The target is a DUF4912 domain-containing protein from Domibacillus: MVDEIVRLKSQNFSWDQIAGKLSIPKQEVKQKWRRFMAEKMELDAKSELHAVFLSRERLYCKWHLHPRLLKAAFYCEKPLNSEVLDLRIFDITDIYFNGTNAHSVTCIKINKQDHSWTIKGLKRNRSYICEIGYLTKNYIFWPILRSHPVHTSYERNTDYIFKLRAAEEFYHHPLNGPGWIEHPDCLR

The starting design is a 65-residue minibinder: MTRREAKRYFRRTPRARYRALREGRLRPKGGRFNWLSFLFQDLDDDEADNLFLAYFAFVNEDEED

A model of the two together, with the target as the first chain:
Amino acid sequence: MVDEIVRLKSQNFSWDQIAGKLSIPKQEVKQKWRRFMAEKMELDAKSELHAVFLSRERLYCKWHLHPRLLKAAFYCEKPLNSEVLDLRIFDITDIYFNGTNAHSVTCIKINKQDHSWTIKGLKRNRSYICEIGYLTKNYIFWPILRSHPVHTSYERNTDYIFKLRAAEEFYHHPLNGPGWIEHPDCLR
Amino acid sequence: MTRREAKRYFRRTPRARYRALREGRLRPKGGRFNWLSFLFQDLDDDEADNLFLAYFAFVNEDEED
């Protein structure tokens, strides 16, 4: 049923024509279509970035970036180098991060095949948020993924507890709320 | 919609949304996000349908190898 709706829609039939051809009410056709849409997008929308402190000064970032999502982004806006992504670490201590109001930004060049990175030397008693994205041919950063906020811990046991909670919270948000703006501090 | 047409449509629409975001006309919500969910934020039904058709045609191209 859904396969025929997709086929007919791809052939540029209207919702009324599709409903008539399938002998199904128009609203039911659109509802089945919307469920199919949501279902297909859920697989790609599971691309995610985790960040957790392993110790007071070591931030572990782990991500899954579905190849289709990256390919689609690259098609929309060509990267400066298709093999290089940016991992950006923003110090957002005591602020509500809006994409541009971080106290500082650490930029790390990573390969598109990378899946994790450990950052050392971050300041203690700070809060961070991470993004993965890429520089376009126009030298503008295009973020793809943003993590939940993470906080430095006081002791190793506390850091471990933070790590566990951050990972758990990540899996409870099937779709992200967006929250980025251009990064003037970290363009190379 | 052909695969070529879908690819062209898909390129145009996300670029417009990113431009609006950079210019402050569109704000992402919350802290965490994924690029795909952002593209569909605040679209009306027709816009979302067309964007999905383009995206779906694009992603299925790889499955026909």

The site combines a helical surface of the target, including Trp33 to Ala45 and Arg68 to Cys76, with strand residues around Glu48 and from Ile140 to Arg146. The binder meets it with three helices and the loop between the first two. All structures and binding outcomes here are computational estimates that only experiments could confirm. Each mutant is made from the best design so far, the incumbent, and compared with it.

## Mutant 1: position 56

The swap p.Phe56Gln replaces a ring in binder helix 3 that rests against target Phe36 and Lys40. It is predicted to be neutral, and the starting design stays. Glutamine keeps only the Lys40 contact, suggesting that the aromatic pairing contributes little.

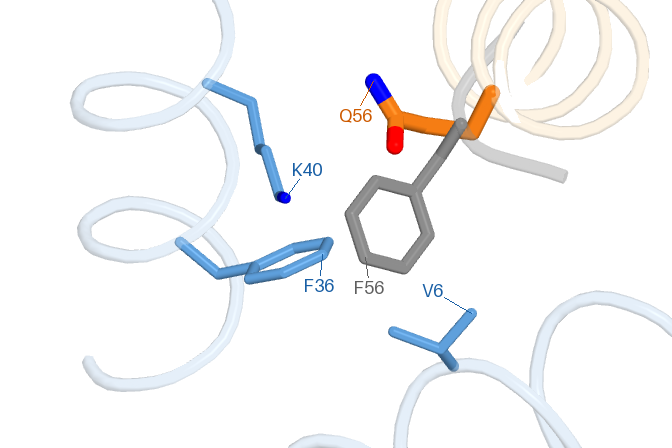
Binder p.Phe56Gln, with the old side chain in gray, the new one in orange, and target Val6, Phe36 and Lys40 in blue. Here and below, any dashes link polar atoms that lie close in one sampled model; the description keeps to bonds found in a majority of the models.

## Mutant 2: position 56

With p.Phe56Asp, the same ring beside target Phe36 and Lys40 gives way to an acid. The mutant ranks about level and is set aside. Aspartate touches target Met37 and forms a salt bridge with Lys40, perhaps just offsetting the lost packing.

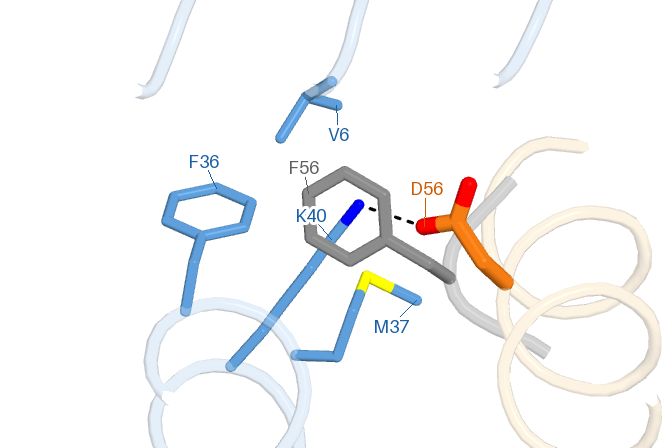
Binder p.Phe56Asp with target Val6, Phe36, Met37 and Lys40.

## Mutant 3: position 58

In binder helix 3, p.Phe58Val shrinks a side chain lying against target Lys71, Ala72 and Tyr75. This mutant is expected to be a stronger binder and becomes the incumbent. Valine retains only Tyr75, while binder Phe33 gains contact with target Ile144 and Leu145. A smaller residue may let the binder settle better, although binder Asp62 loses its salt bridge to target Lys71.

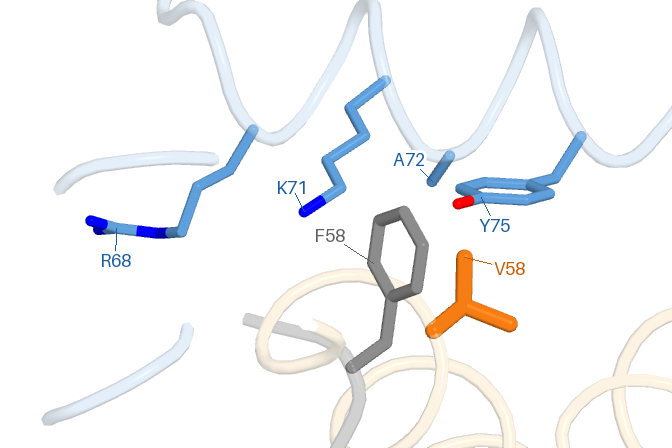
Binder p.Phe58Val with target Arg68, Lys71, Ala72 and Tyr75.

## Mutant 4: position 33

The swap p.Phe33Glu alters a binder loop residue that lies along target Pro143 to Arg146 and makes a backbone-to-backbone hydrogen bond with Arg146. The ranking hardly moves, so the incumbent stays. The packing disappears and the binder shifts, but the hydrogen bond survives. The main chain may matter more here than the ring.

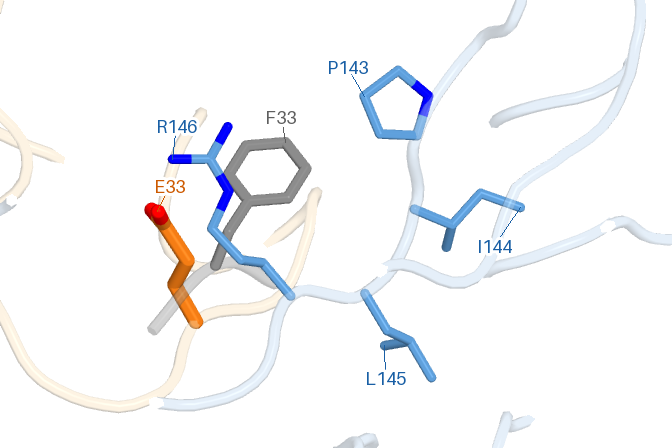
Binder p.Phe33Glu with target Pro143, Ile144, Leu145 and Arg146.

## Mutant 5: position 10

In binder helix 1, p.Phe10Gly removes a side chain that touches target Cys76. The predicted effect is neutral, and the swap is not kept. Glycine scarcely reaches Cys76, but binder Lys7, Arg11 and Arg15 gain contacts at target Tyr75 and Cys76, which may compensate.

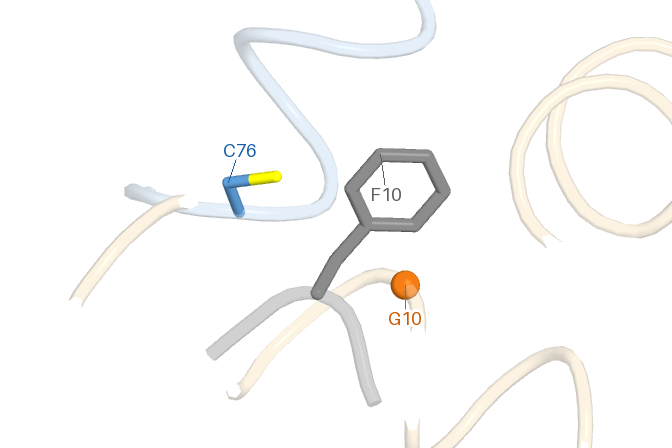
Binder p.Phe10Gly beside target Cys76.

## Mutant 6: position 21

Binder Leu21, in helix 1, only grazes target Asn98 and Arg146, and p.Leu21Phe enlarges it. The mutant ranks alongside the incumbent without replacing it. The ring now rests on Arg146, apparently to little benefit.

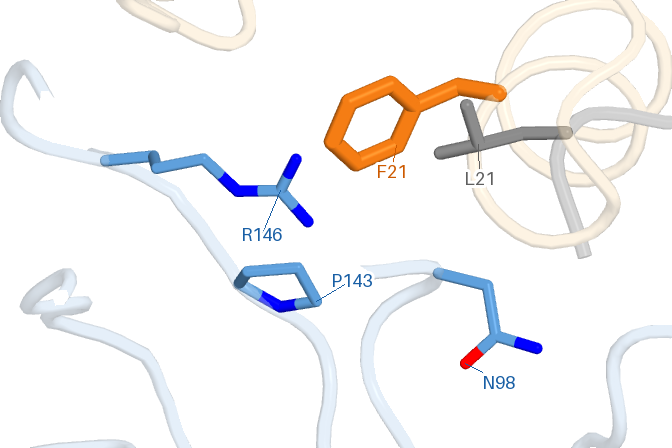
Binder p.Leu21Phe with target Asn98, Pro143 and Arg146.

## Mutant 7: position 55

The swap p.Tyr55Arg replaces a tyrosine in binder helix 3 that hydrogen-bonds to target Asp44 and touches Ala72. It ranks far worse and is dropped. The binder can no longer be placed reliably, so new contacts cannot be described. Arginine could in principle pair with an aspartate, but it probably cannot replace a rigid ring that both packs and positions a hydroxyl.

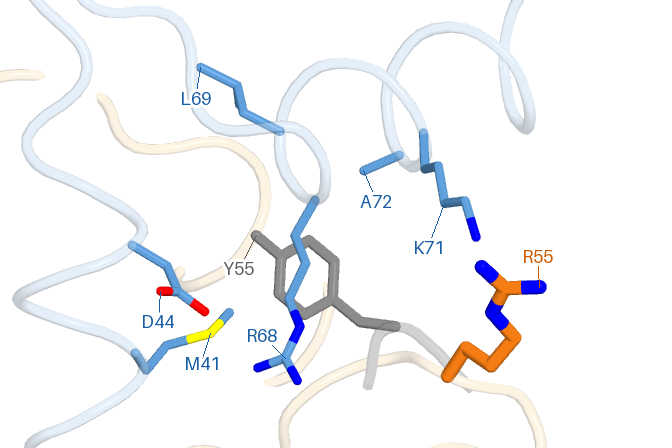
Binder p.Tyr55Arg with target Met41, Asp44, Arg68 and Ala72.

## Mutant 8: position 56

In the incumbent, binder Phe56 leans on target Phe36, and p.Phe56Ile substitutes a branched hydrophobic residue. Predicted binding is essentially unchanged, and the incumbent stands. Isoleucine merely brushes target Val6, again suggesting that the Phe36 contact is dispensable.

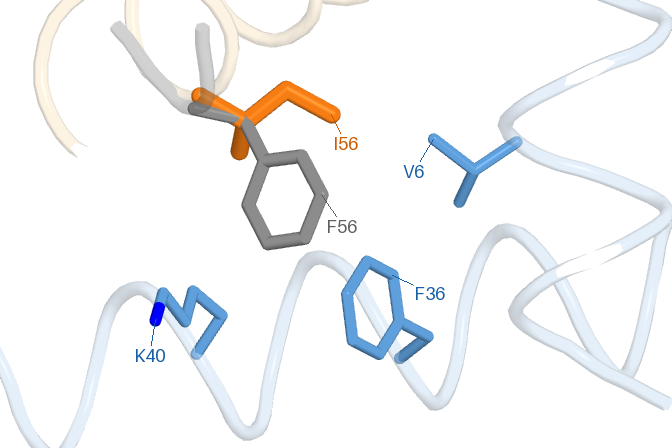
Binder p.Phe56Ile with target Val6, Phe36 and Lys40.

## Mutant 9: position 55

With p.Tyr55His, a smaller ring replaces the binder tyrosine that spans target Asp44 and Ala72. The mutant is expected to be a much weaker binder and is discarded. No dependable bound arrangement emerges. Histidine is aromatic and can hydrogen-bond, so this result and the arginine one together suggest that tyrosine's particular reach and shape matter.

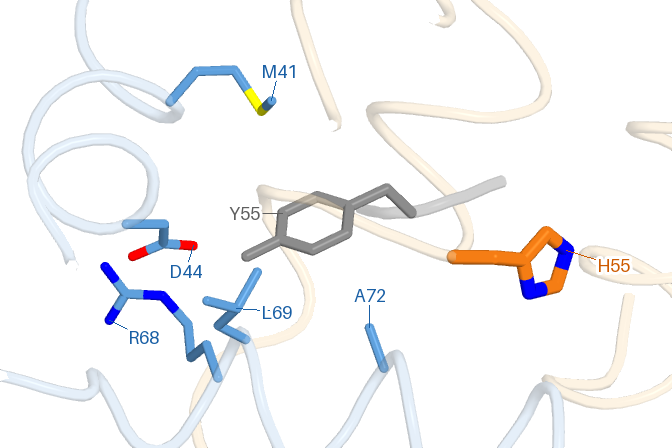
Binder p.Tyr55His, overlaid on the incumbent's pose, with target Met41, Asp44, Leu69 and Ala72.

## Mutant 10: position 34

The swap p.Asn34Val changes a binder loop residue that hydrogen-bonds to the backbone of target Ala45 and Ser47 and touches Ala45 and Leu145. It ranks about the same and is not carried forward. Valine nestles against these same residues, so nonpolar packing may make up for the missing hydrogen bonds.

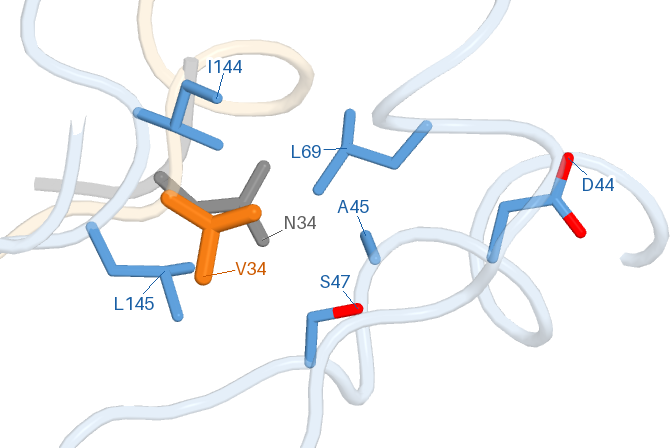
Binder p.Asn34Val with target Asp44, Ala45, Ser47 and Leu145.

## Mutant 11: position 56

Here p.Phe56Asp removes the ring touching target Phe36, in a binder that now carries Val58. The swap is predicted to be beneficial and joins the incumbent. Aspartate again meets target Met37 and pairs with Lys40, while binder Arg11 and Arg15 regain contacts with target Tyr75 and Cys76. The charge pairing plausibly helps, but it also forms in the neutral mutant 2. The swap's value thus seems to depend on the residue at binder position 58.

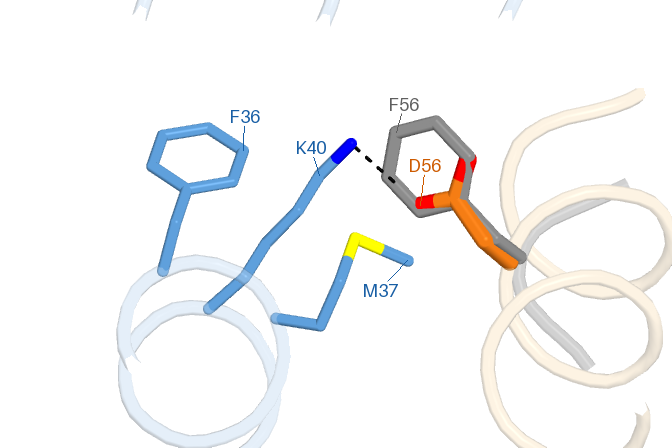
Binder p.Phe56Asp with target Phe36, Met37 and Lys40.

## Mutant 12: position 34

Binder Asn34 now hydrogen-bonds to the backbone of target Asp44, Ala45 and Ser47 and still touches Leu145; p.Asn34Arg makes it long and charged. The mutant ranks worse, so asparagine stays. Arginine forms a salt bridge with target Glu48 but gives up the original contacts. Unlike valine, it seems unable to occupy the small niche.

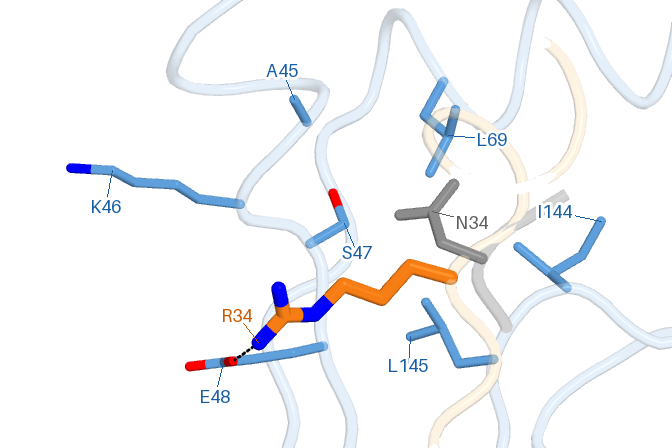
Binder p.Asn34Arg with target Ala45, Ser47, Glu48 and Leu145.

## Mutant 13: position 18

In binder helix 1, p.Tyr18Met replaces a ring resting on target Trp142. Stronger binding is predicted, and this mutant takes over as incumbent. Methionine reaches both Trp142 and Pro143, and binder Arg15 gains packing against target Glu77. A flexible nonpolar chain may follow this surface more closely than a ring does.

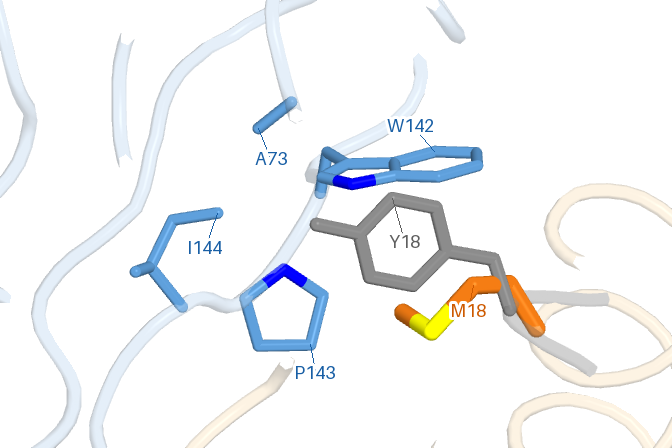
Binder p.Tyr18Met with target Ala73, Trp142, Pro143 and Ile144.

## Mutant 14: position 14

The swap p.Pro14Ala changes a residue of binder helix 1 that contacts target Cys76. It ranks better and is kept. Alanine holds that contact, and binder Phe10 and Arg11 now touch Cys76 too. Proline lacks the amide hydrogen used in helical hydrogen bonding, so alanine probably allows a more regular, better-seated helix.

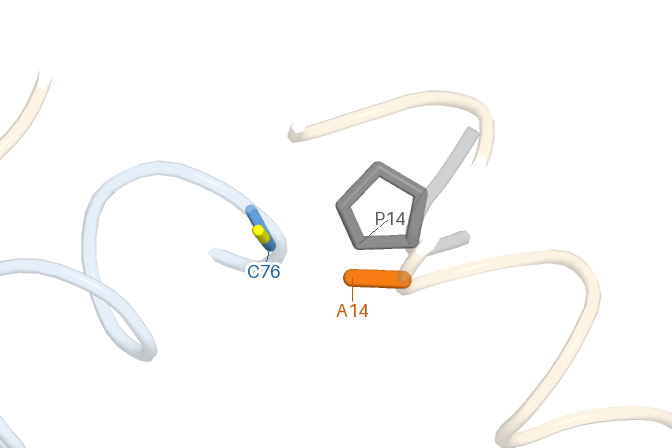
Binder p.Pro14Ala beside target Cys76.

## Mutant 15: position 37

Binder Ser37, in helix 2, makes only glancing contact with target Ala45, and p.Ser37Tyr adds a large ring. The predicted effect is neutral, leaving the incumbent in place. Tyrosine lies against target Glu42 and Ala45 and hydrogen-bonds to Glu42. The contacts do not explain why this brings no gain.

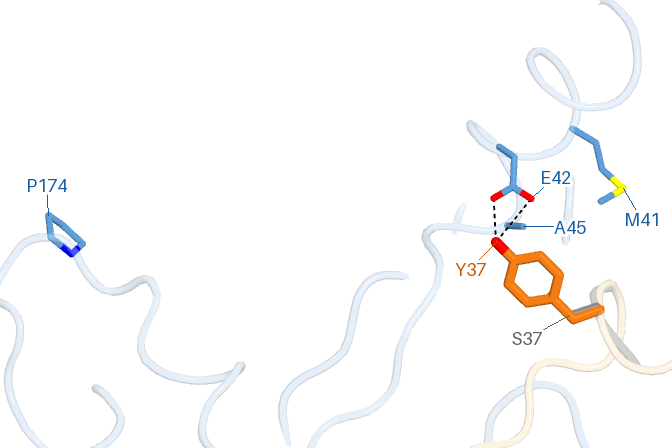
Binder p.Ser37Tyr with target Met41, Glu42, Ala45 and Pro174.

## Mutant 16: position 60

In binder helix 3, p.Asn60Glu puts a charge on a residue that hardly reaches target Lys40 and Lys71. The mutant ranks level and is not adopted. Glutamate forms a salt bridge with Lys40, possibly a redundant one, since binder Asp56 already pairs with that lysine.

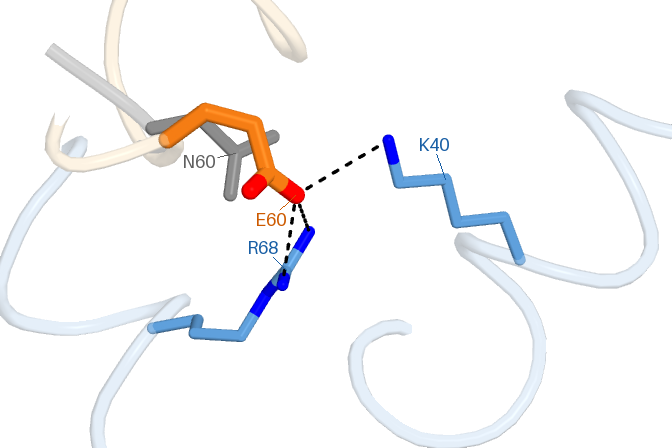
Binder p.Asn60Glu with target Lys40 and Arg68.

## Mutant 17: position 29

The swap p.Lys29Arg exchanges basic residues at a binder loop position with no lasting target contact. Binding is expected to be similar, and the incumbent remains. Arginine finds no consistent partner either, which likely explains the result.

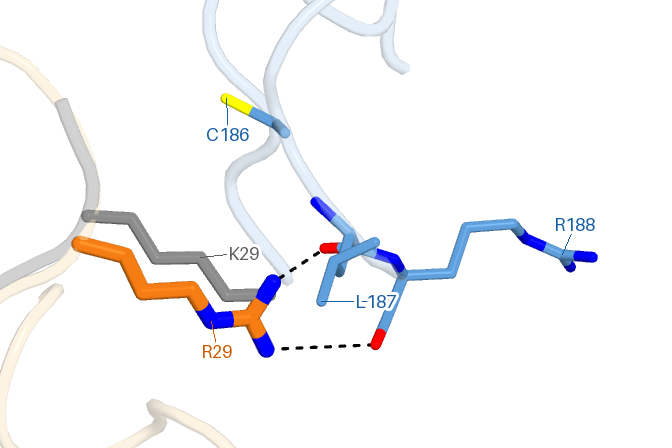
Binder p.Lys29Arg with target Cys186, Leu187 and Arg188.

## The resulting design

The best design overall is mutant 14, which carries p.Pro14Ala, p.Tyr18Met, p.Phe56Asp and p.Phe58Val. It ranks far better than the start, and its interface is modelled with confidence.

Its sequence is: MTRREAKRYFRRTARARMRALREGRLRPKGGRFNWLSFLFQDLDDDEADNLFLAYDAVVNEDEED

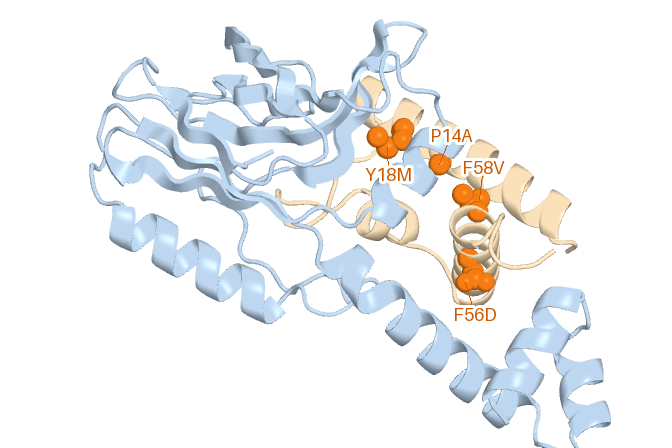
The whole final complex, with the target in pale blue, the binder in pale orange and the side chains that differ from the start as orange spheres.

## What this target wants

The predictions most clearly favor tyrosine at binder position 55, hydrogen-bonded to target Asp44 and packed against Met41 and Ala72. Binder Trp35, Leu36 and Phe52 supply much of the remaining hydrophobic contact, and the backbones of binder Phe33 and Trp35 bond to the target strand at Arg146 and Ile144. Binder Asp45 and Asp49 pair with target Arg34, and binder Arg15 with target Glu77. Apart from Phe33, these supporting positions are never varied, so their importance is inferred from structure alone.

Around this core, the predictions favor modest binder side chains: helix-friendly alanine at 14 against target Cys76, flexible methionine at 18 against target Trp142 and Pro143, and compact valine at 58 beside target Tyr75. With that valine present, they also favor aspartate at 56, opposite target Lys40. Binder position 34 accepts a small residue, either asparagine or valine.

The swaps predicted to be deleterious, and so to be avoided, are arginine or histidine at binder position 55 and arginine at 34. Extra contacts from binder positions 21, 37 and 60 bring no predicted gain, so the target appears to reward a close fit more than added bulk or charge.